# Mutating a minibinder against an anti-sigma factor antagonist

The target is an anti-sigma factor antagonist from Alphaproteobacteria.

Target sequence: MAFEIDHTDEATILTLSGDINISSSSELRAALSKAPAERDLIIYSAELNYIDSSGVACLIMAYKQLAAAGAKVRLANPAAALMNVLKILKFDSLFSIEND

Starting binder sequence: DARLALMFTTVIAAYNKLGFGDPRADDLIDRMRRVATGDDDDAFAKFKKILKELKKVIKKDGKKNKKKEKFIDFLDDNMELVEVLEEMEEEDN

Backbone model:
């Protein structure tokens, strides 16, 4: 499984793992489109090996949905695999980056 | 442009996994490569237009299947990214 989604009282929790590519991006997009836009989305990526532009597109879609409702996408200790792609695409400023 | 080059690399990997084998799609991939690695003033618009054309070619060709559906969704995702990149370019100007 390349991702899991869980819900808490405060936020939607997305955990990324393995490879996010065409094999998983349609399912990721579908799952994120169902998430309540009024709650923050917290993304954990410690086990993420690879993410491509289609995976990032899913995160941008979630960002736009949440921003319209006043919520934020928060990256918790983002892995290098995620940050590298975001920096290349210059999307890193759209997300709240939270390091311990 | 590094951003379009990254997107092109992603598209070609997905296209090869599809195993489509259509000369029209192959031509569009070659055009996309040239736009992604060139220095055209309107490269983002051209890249997005080629993605739209590729989507049309995939949709026209025969029987619907799961691999084609995933690839079409993948192309839509990349077109949305190009739109965001275009918006960011406009704000910088």
């Amino acid at each position: 499984m390349a991702f899991e989604i869980d819900h808490t009282d405060e936020a939607t929790i997305l955990t990324l793992s393995g490879d996010i590519n065409i094999s998983s991006s349609s399912e990721l997009r579908a799952a994120l489109s169902k998430a309540p836009a009024e709650r923050d989305l917290i993304i954990y990526s410690a086990e993420l090996n690879y993410i491509d532009s289609s995976g990032v597109a899913c995160l941008i879609m979630a960002y736009k949905q949440l921003a319209a409702a006043g919520a934020k996408v928060r990256l918790a200790n983002p892995a290098a695999a995620l940050m590298n792609v975001l920096k290349i695409l210059k999307f890193d400023s759209l997300f709240s980056i939270e390091n311990d | 442009d590094a951003r379009l080059a990254l997107m092109f690399t992603t598209v070609i990997a997905a296209y090869n996994k599809l195993g489509f084998g259509d000369p029209r799609a192959d031509d569009l991939i070659d055009r996309m490569r040239r736009v992604a690695t060139g220095d055209d003033d309107d490269a983002f618009a051209k890249f997005k237009k080629i993605l739209k054309e590729l989507k049309k070619v995939i949709k026209k060709d025969g029987k619907k299947n799961k691999k084609k559906e995933k690839f079409i969704d993948f192309l839509d995702d990349n077109m949305e990214l190009v739109e965001v990149l275009e918006e960011m370019e406009e704000e910088d100007n």

All structures and outcomes below are computed predictions, and none has been checked by experiment.

## 1. Lys70Ile

Lys70, in the binder's fourth helix, only grazes target Ile22 and Ser23. Replacing it with isoleucine is predicted to be neutral, so the starting design remains the incumbent. Ile70 does pack against Ile22, but this hydrophobic contact apparently adds little.

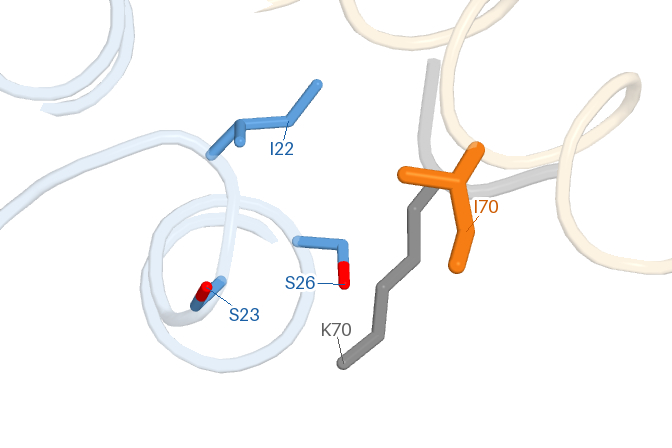
Lys70Ile beside target Ile22, Ser23 and Ser26, with the old side chain in gray, the new one in orange and target residues in blue. These views use one predicted model apiece and draw its polar contacts as dashes; the text counts only contacts that most of the models share.

## 2. Leu6Val, Thr10Arg, Lys17Pro and Met88Leu

In the binder's first helix, Leu6 rests on target Ile88 and Leu89, Thr10 lies against Asp52 and hydrogen-bonds to Ser53, and Lys17 brushes Asn21. Met88, in the fourth helix, contacts target Phe91.

The mutant is strongly disfavored by the calculation and is dropped. It has no reliable docked structure. Arginine may be too long for the threonine's site, and proline may disrupt the helix, but the four effects cannot be separated.

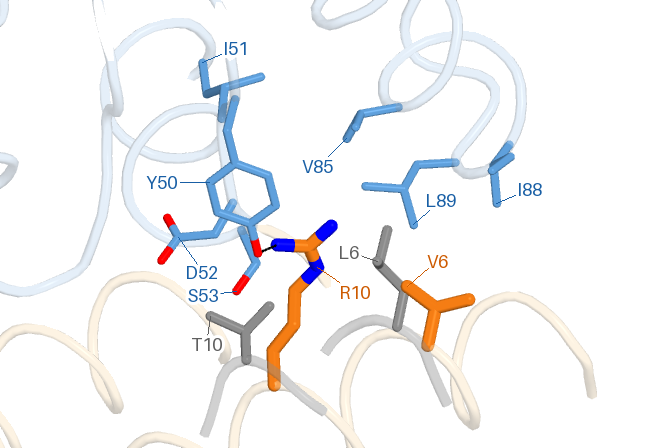
Thr10Arg and Leu6Val near target Asp52, Ser53, Ile88 and Leu89.

## 3. Ala2Gly, Met7Trp, Phe74Leu and Met88Arg

Binder Ala2 lightly touches target Ile88, and Met7 grazes Ser53 and Leu89. Phe74 sits against target Ile22 and Ser54, and Met88 against Phe91.

This mutant is expected to be a weaker binder, and the incumbent stands. Its placement on the target is uncertain. A charge beside Phe91 or a bulky tryptophan near Ser53 could be responsible, though neither is examined alone.

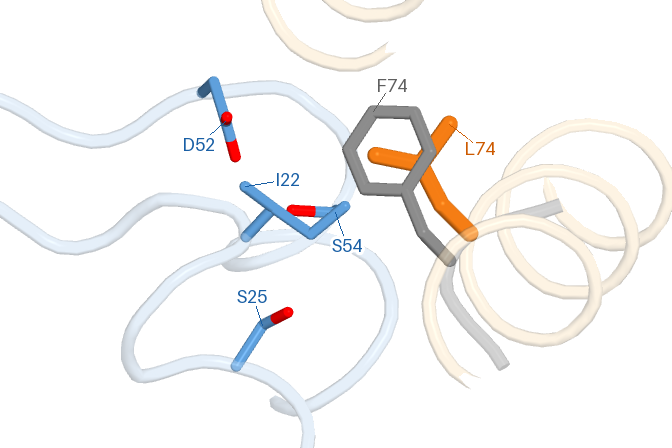
Phe74Leu with target Ile22, Ser25, Asp52 and Ser54.

## 4. Asn78Lys

Asn78, in the binder's fourth helix, hydrogen-bonds to target Ser53. Lysine here is predicted to be severely deleterious and is not kept. This single change leaves no dependable model of the complex. The short, neutral amide probably fits the serine in a way that a long, charged side chain cannot.

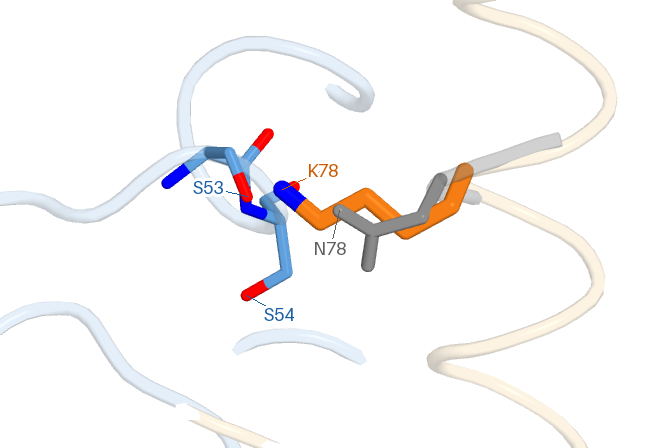
Asn78Lys, overlaid on the incumbent's pose, beside target Ser53 and Ser54.

## 5. Val84Phe

Further along the same helix, Val84 contacts target Ile60 and Phe91. The change to phenylalanine is favored by the calculation, and the mutant becomes the incumbent. Phe84 keeps both contacts and also reaches target Lys64 and Leu94. The ring probably covers a largely hydrophobic patch that valine is too small to fill.

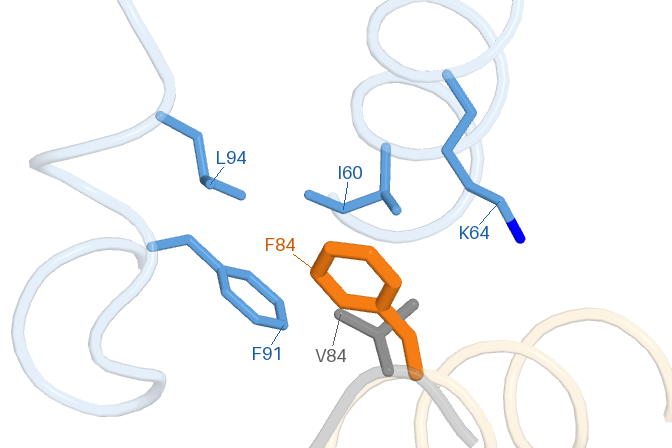
Val84Phe among target Ile60, Lys64, Phe91 and Leu94.

## 6. Asp40Ser

Asp40 lies in a binder loop and makes no persistent contact with the target. Serine is predicted to be neutral and is not carried forward. It too stays clear of the target, which likely explains why losing the charge matters so little.

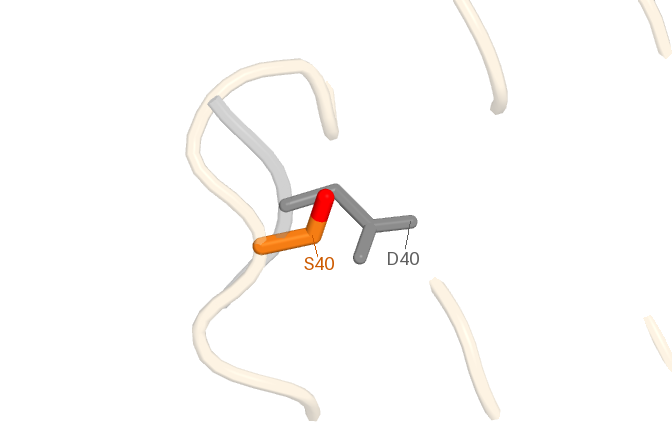
Asp40Ser, with no target residue close enough to be drawn.

## 7. Thr10Leu and Lys17Leu

Both mutations replace polar residues of the binder's first helix. Thr10 packs against target Asp52 and Ser53 and hydrogen-bonds to the latter, while Lys17 in the incumbent hydrogen-bonds to Ser23.

The mutant is expected to be a much weaker binder and is discarded. No trustworthy arrangement of the two chains emerges. Leucine's side chain can form neither hydrogen bond, a plausible cause, although the cost cannot be divided between the positions.

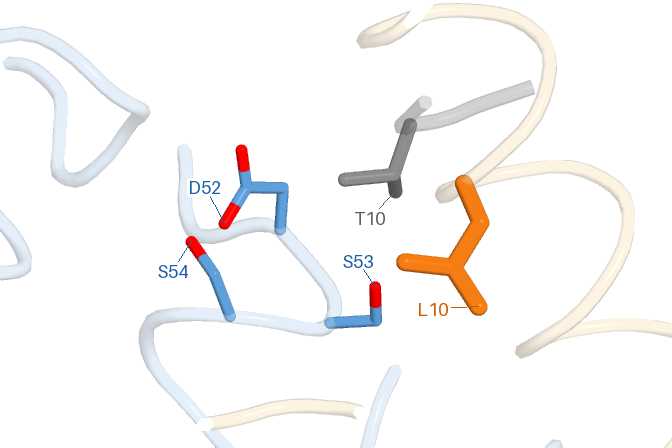
Thr10Leu, overlaid on the incumbent's pose, near target Asp52, Ser53 and Ser54.

## 8. Lys70Phe, Leu81Tyr, Phe84Tyr and Leu85Val

All four sites lie on the binder's fourth helix. Lys70 now hydrogen-bonds to the backbone of target Ser23, and Leu81 contacts Ser53, Ala57 and Phe91. Phe84 covers the patch around target Ile60, and Leu85 leans on Phe91.

The combination is predicted to be highly deleterious, leaving the incumbent unchanged. The mutant cannot be placed with confidence. The tyrosines may crowd the interface or bury hydroxyl groups against nonpolar surface, but the other mutations could also contribute.

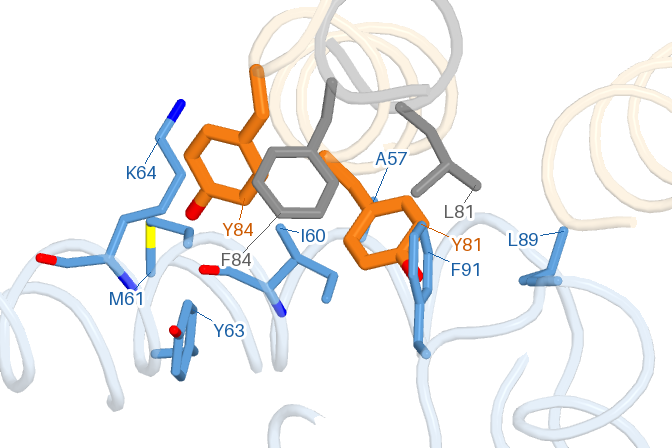
Phe84Tyr and Leu81Tyr, overlaid on the incumbent's pose, near target Ala57, Ile60, Lys64 and Phe91.

## 9. Phe71Pro and Phe84Leu

Binder Phe71 rests on target Ile22, while Phe84 spans Ile60, Lys64, Phe91 and Leu94. The calculation heavily disfavors this pair, and neither mutation is retained. No well-defined complex results. Proline lacks the backbone NH needed for helical hydrogen bonding and may distort the fourth helix, while leucine may cover less of the patch than phenylalanine.

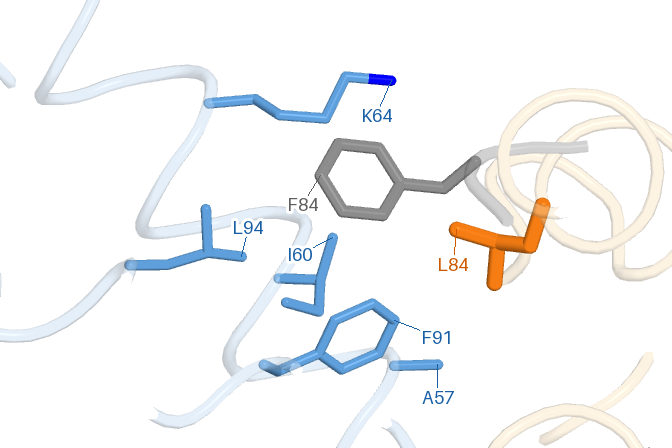
Phe84Leu, overlaid on the incumbent's pose, among target Ala57, Ile60, Lys64, Phe91 and Leu94.

## 10. Leu85Ile

Binder Leu85 packs against target Phe91. Exchanging it for its isomer is predicted to be beneficial, and this mutant takes over as the incumbent.

Ile85 keeps the same partner. Elsewhere, binder Asp77 gains a hydrogen bond to target Ser54, and binder Arg3 comes close to the like-charged target Lys90. The different branching may seat the helix a little differently, but the contacts offer no clear explanation.

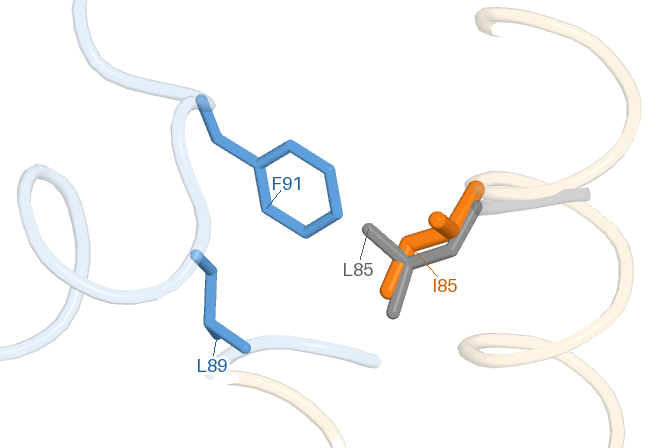
Leu85Ile beside target Leu89 and Phe91.

## 11. Asp73Glu

Asp73, in the binder's fourth helix, makes only marginal contact with target Ser26. Lengthening it to glutamate is predicted to be neutral, so aspartate stays. Glu73 reaches far enough to hydrogen-bond to Ser26, but such a bond may gain little over bonding to water.

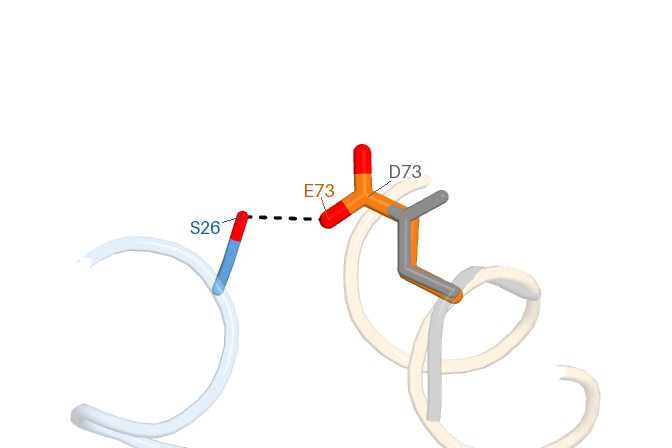
Asp73Glu next to target Ser26.

## 12. Ala2Pro and Leu6Phe

Near the start of the binder's first helix, Ala2 skims target Ile88, and Leu6 contacts Ile88 and Leu89. The double mutant is expected to be a stronger binder and replaces the incumbent.

Pro2 still only skims Ile88, whereas Phe6 leaves that residue and lies across target Asp52, Ser53, Val85 and Leu89. Binder Leu81 picks up target Val56, and binder Asp77 loses its bond to Ser54. The ring's broader footprint is a likely contributor. Proline, usually tolerated in a helix's first turn, may also play a part.

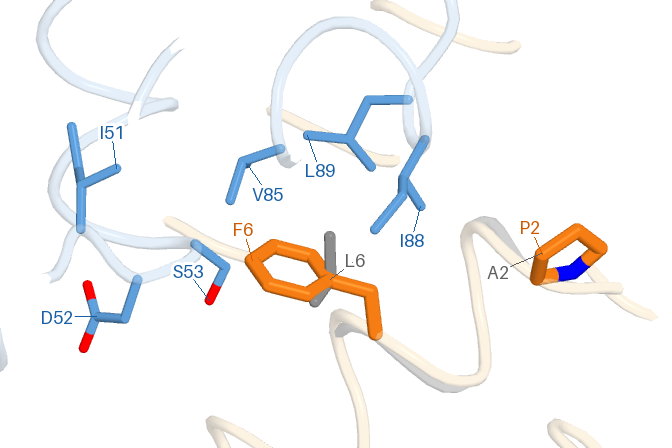
Leu6Phe and Ala2Pro near target Asp52, Ser53, Val85, Ile88 and Leu89.

## 13. Met7Ile and Glu80Arg

Met7, in the binder's first helix, brushes target Ser53, and Glu80, in the fourth, forms a salt bridge with target Arg29. Together the mutations are favored by the calculation, and both enter the incumbent.

The local contacts do not explain this: Ile7 remains at the fringe of Ser53, and Arg80 puts a like charge near Arg29. Elsewhere, binder Thr10 gains a hydrogen bond to the Ser53 backbone, and binder Glu87 forms a salt bridge with target Lys64. Binder Asp77 and Leu81 lose touch with target Ala57 and Val56, respectively. A small shift of the whole binder may be involved.

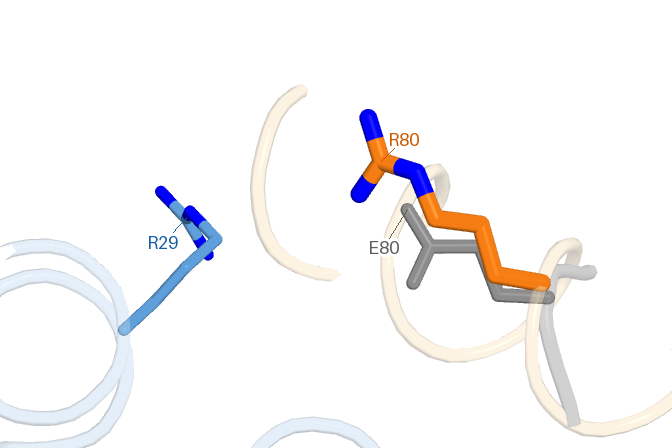
Glu80Arg beside target Arg29.

## 14. Ala14Gly, Asp73Glu, Phe74Ala and Asp92Asn

Binder Ala14 contacts target Ile22, and Phe74 contacts Ile22 and Ser54. Asp73 now forms a salt bridge with target Arg29, while Asp92 has no lasting target contact. The set is predicted to be beneficial, and all four mutations are carried forward.

Gly14 only grazes Ile22, Ala74 still packs against it, and Asn92 remains free. Glu73 keeps the salt bridge and adds a hydrogen bond to Ser26. Binder Asn78 gains a bond to target Ser54, Ile7 settles onto Ser53, and Thr10 shifts its packing from Ser53 to Ile22. The Lys17 bond to target Ser23 and the Glu87 bridge to target Lys64 disappear.

The smaller side chains at 14 and 74 may let the helices settle closer around Ile22 and Ser54. No single mutation can be credited, and Asp73Glu alone is neutral in mutant 11.

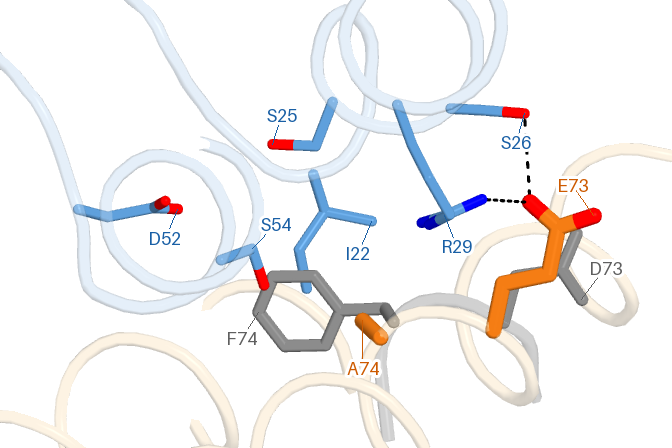
Phe74Ala and Asp73Glu near target Ile22, Ser26, Arg29 and Ser54.

## 15. Lys46Thr

Lys46, in the binder's third helix, has no regular contact with the target. The calculation neither favors nor disfavors threonine, and the incumbent is kept. Thr46 is also outside the interface, which probably accounts for the result.

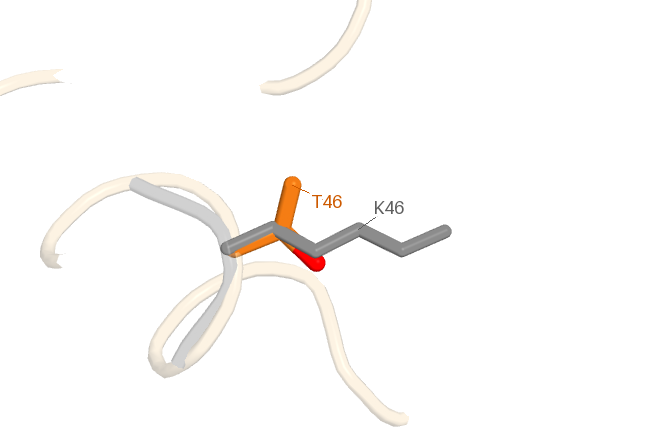
Lys46Thr, with no target residue near enough to be shown.

## 16. Ala74His, Asn78Ser, Leu81Trp and Phe84Met

These mutations run along the binder's fourth helix. Ala74 contacts target Ile22, Asn78 hydrogen-bonds to Ser53 and Ser54, and Leu81 packs against Ser53, Ala57 and Phe91. Phe84 covers target Ile60, Tyr63, Lys64, Phe91 and Leu94.

The mutant is expected to be a far weaker binder and is set aside. Its binding mode is unresolved. Serine may be too short to replace the amide, tryptophan too bulky, or methionine a poor substitute for the ring.

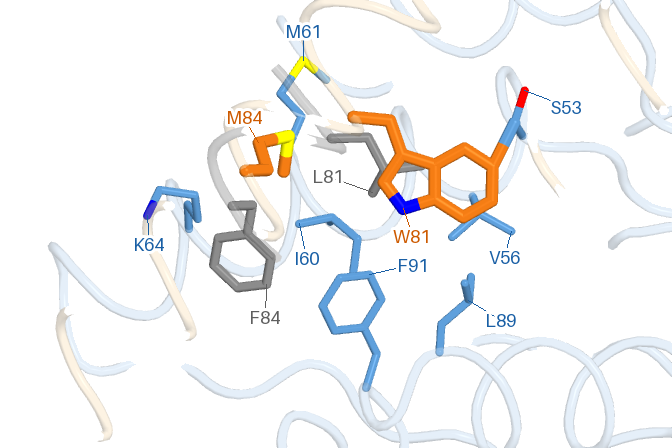
Leu81Trp and Phe84Met, overlaid on the incumbent's pose, near target Ser53, Val56, Ile60, Lys64 and Phe91.

## The final design

Mutant 14 is the best overall. It is expected to be a much stronger binder than the starting design, and its interface is modelled with confidence. It carries Ala2Pro, Leu6Phe, Met7Ile, Ala14Gly, Asp73Glu, Phe74Ala, Glu80Arg, Val84Phe, Leu85Ile and Asp92Asn.

Final binder sequence: DPRLAFIFTTVIAGYNKLGFGDPRADDLIDRMRRVATGDDDDAFAKFKKILKELKKVIKKDGKKNKKKEKFIEALDDNMRLVEFIEEMEEENN

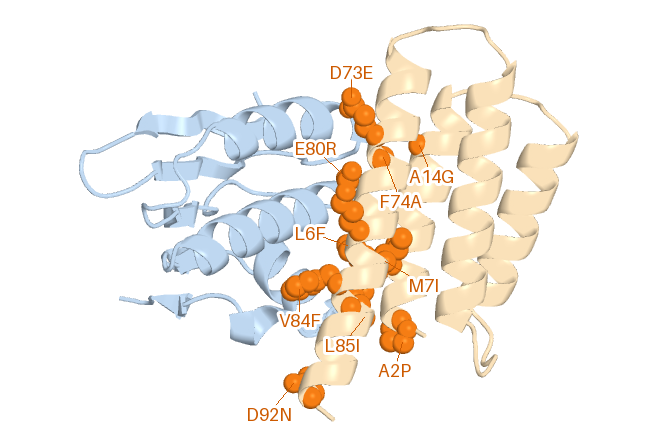
The final complex, with the target in pale blue, the binder in pale orange and side chains that differ from the start as orange spheres.

## What the target wants from a binder

The predictions favor hydrophobic coverage around target Phe91, supplied by binder Leu81, Phe84, Ile85 and Met88. The clearest gains come from single mutations: phenylalanine over valine at 84, and isoleucine over leucine at 85. Binder Phe6 covers the neighboring surface at target Val85 and Leu89, though it is only assessed alongside Pro2.

At target Ser53 and Ser54, the predictions favor compact, neutral hydrogen-bonding side chains, namely binder Thr10 and Asn78. Acidic residues at binder positions 73 and 77 pair with target Arg29, and binder Lys70 bonds to the Ser23 backbone, although isoleucine does about as well in the starting design. Small residues at 14 and 74 are accommodated beside target Ile22.

Lysine at binder position 78 is the clearest thing to avoid. Replacing Thr10, putting large aromatics at 81, exchanging Phe84 and placing proline well inside a helix are also suspect, but the evidence comes only from combined mutations. The changes at positions 40 and 46, away from the target, are predicted to make little difference.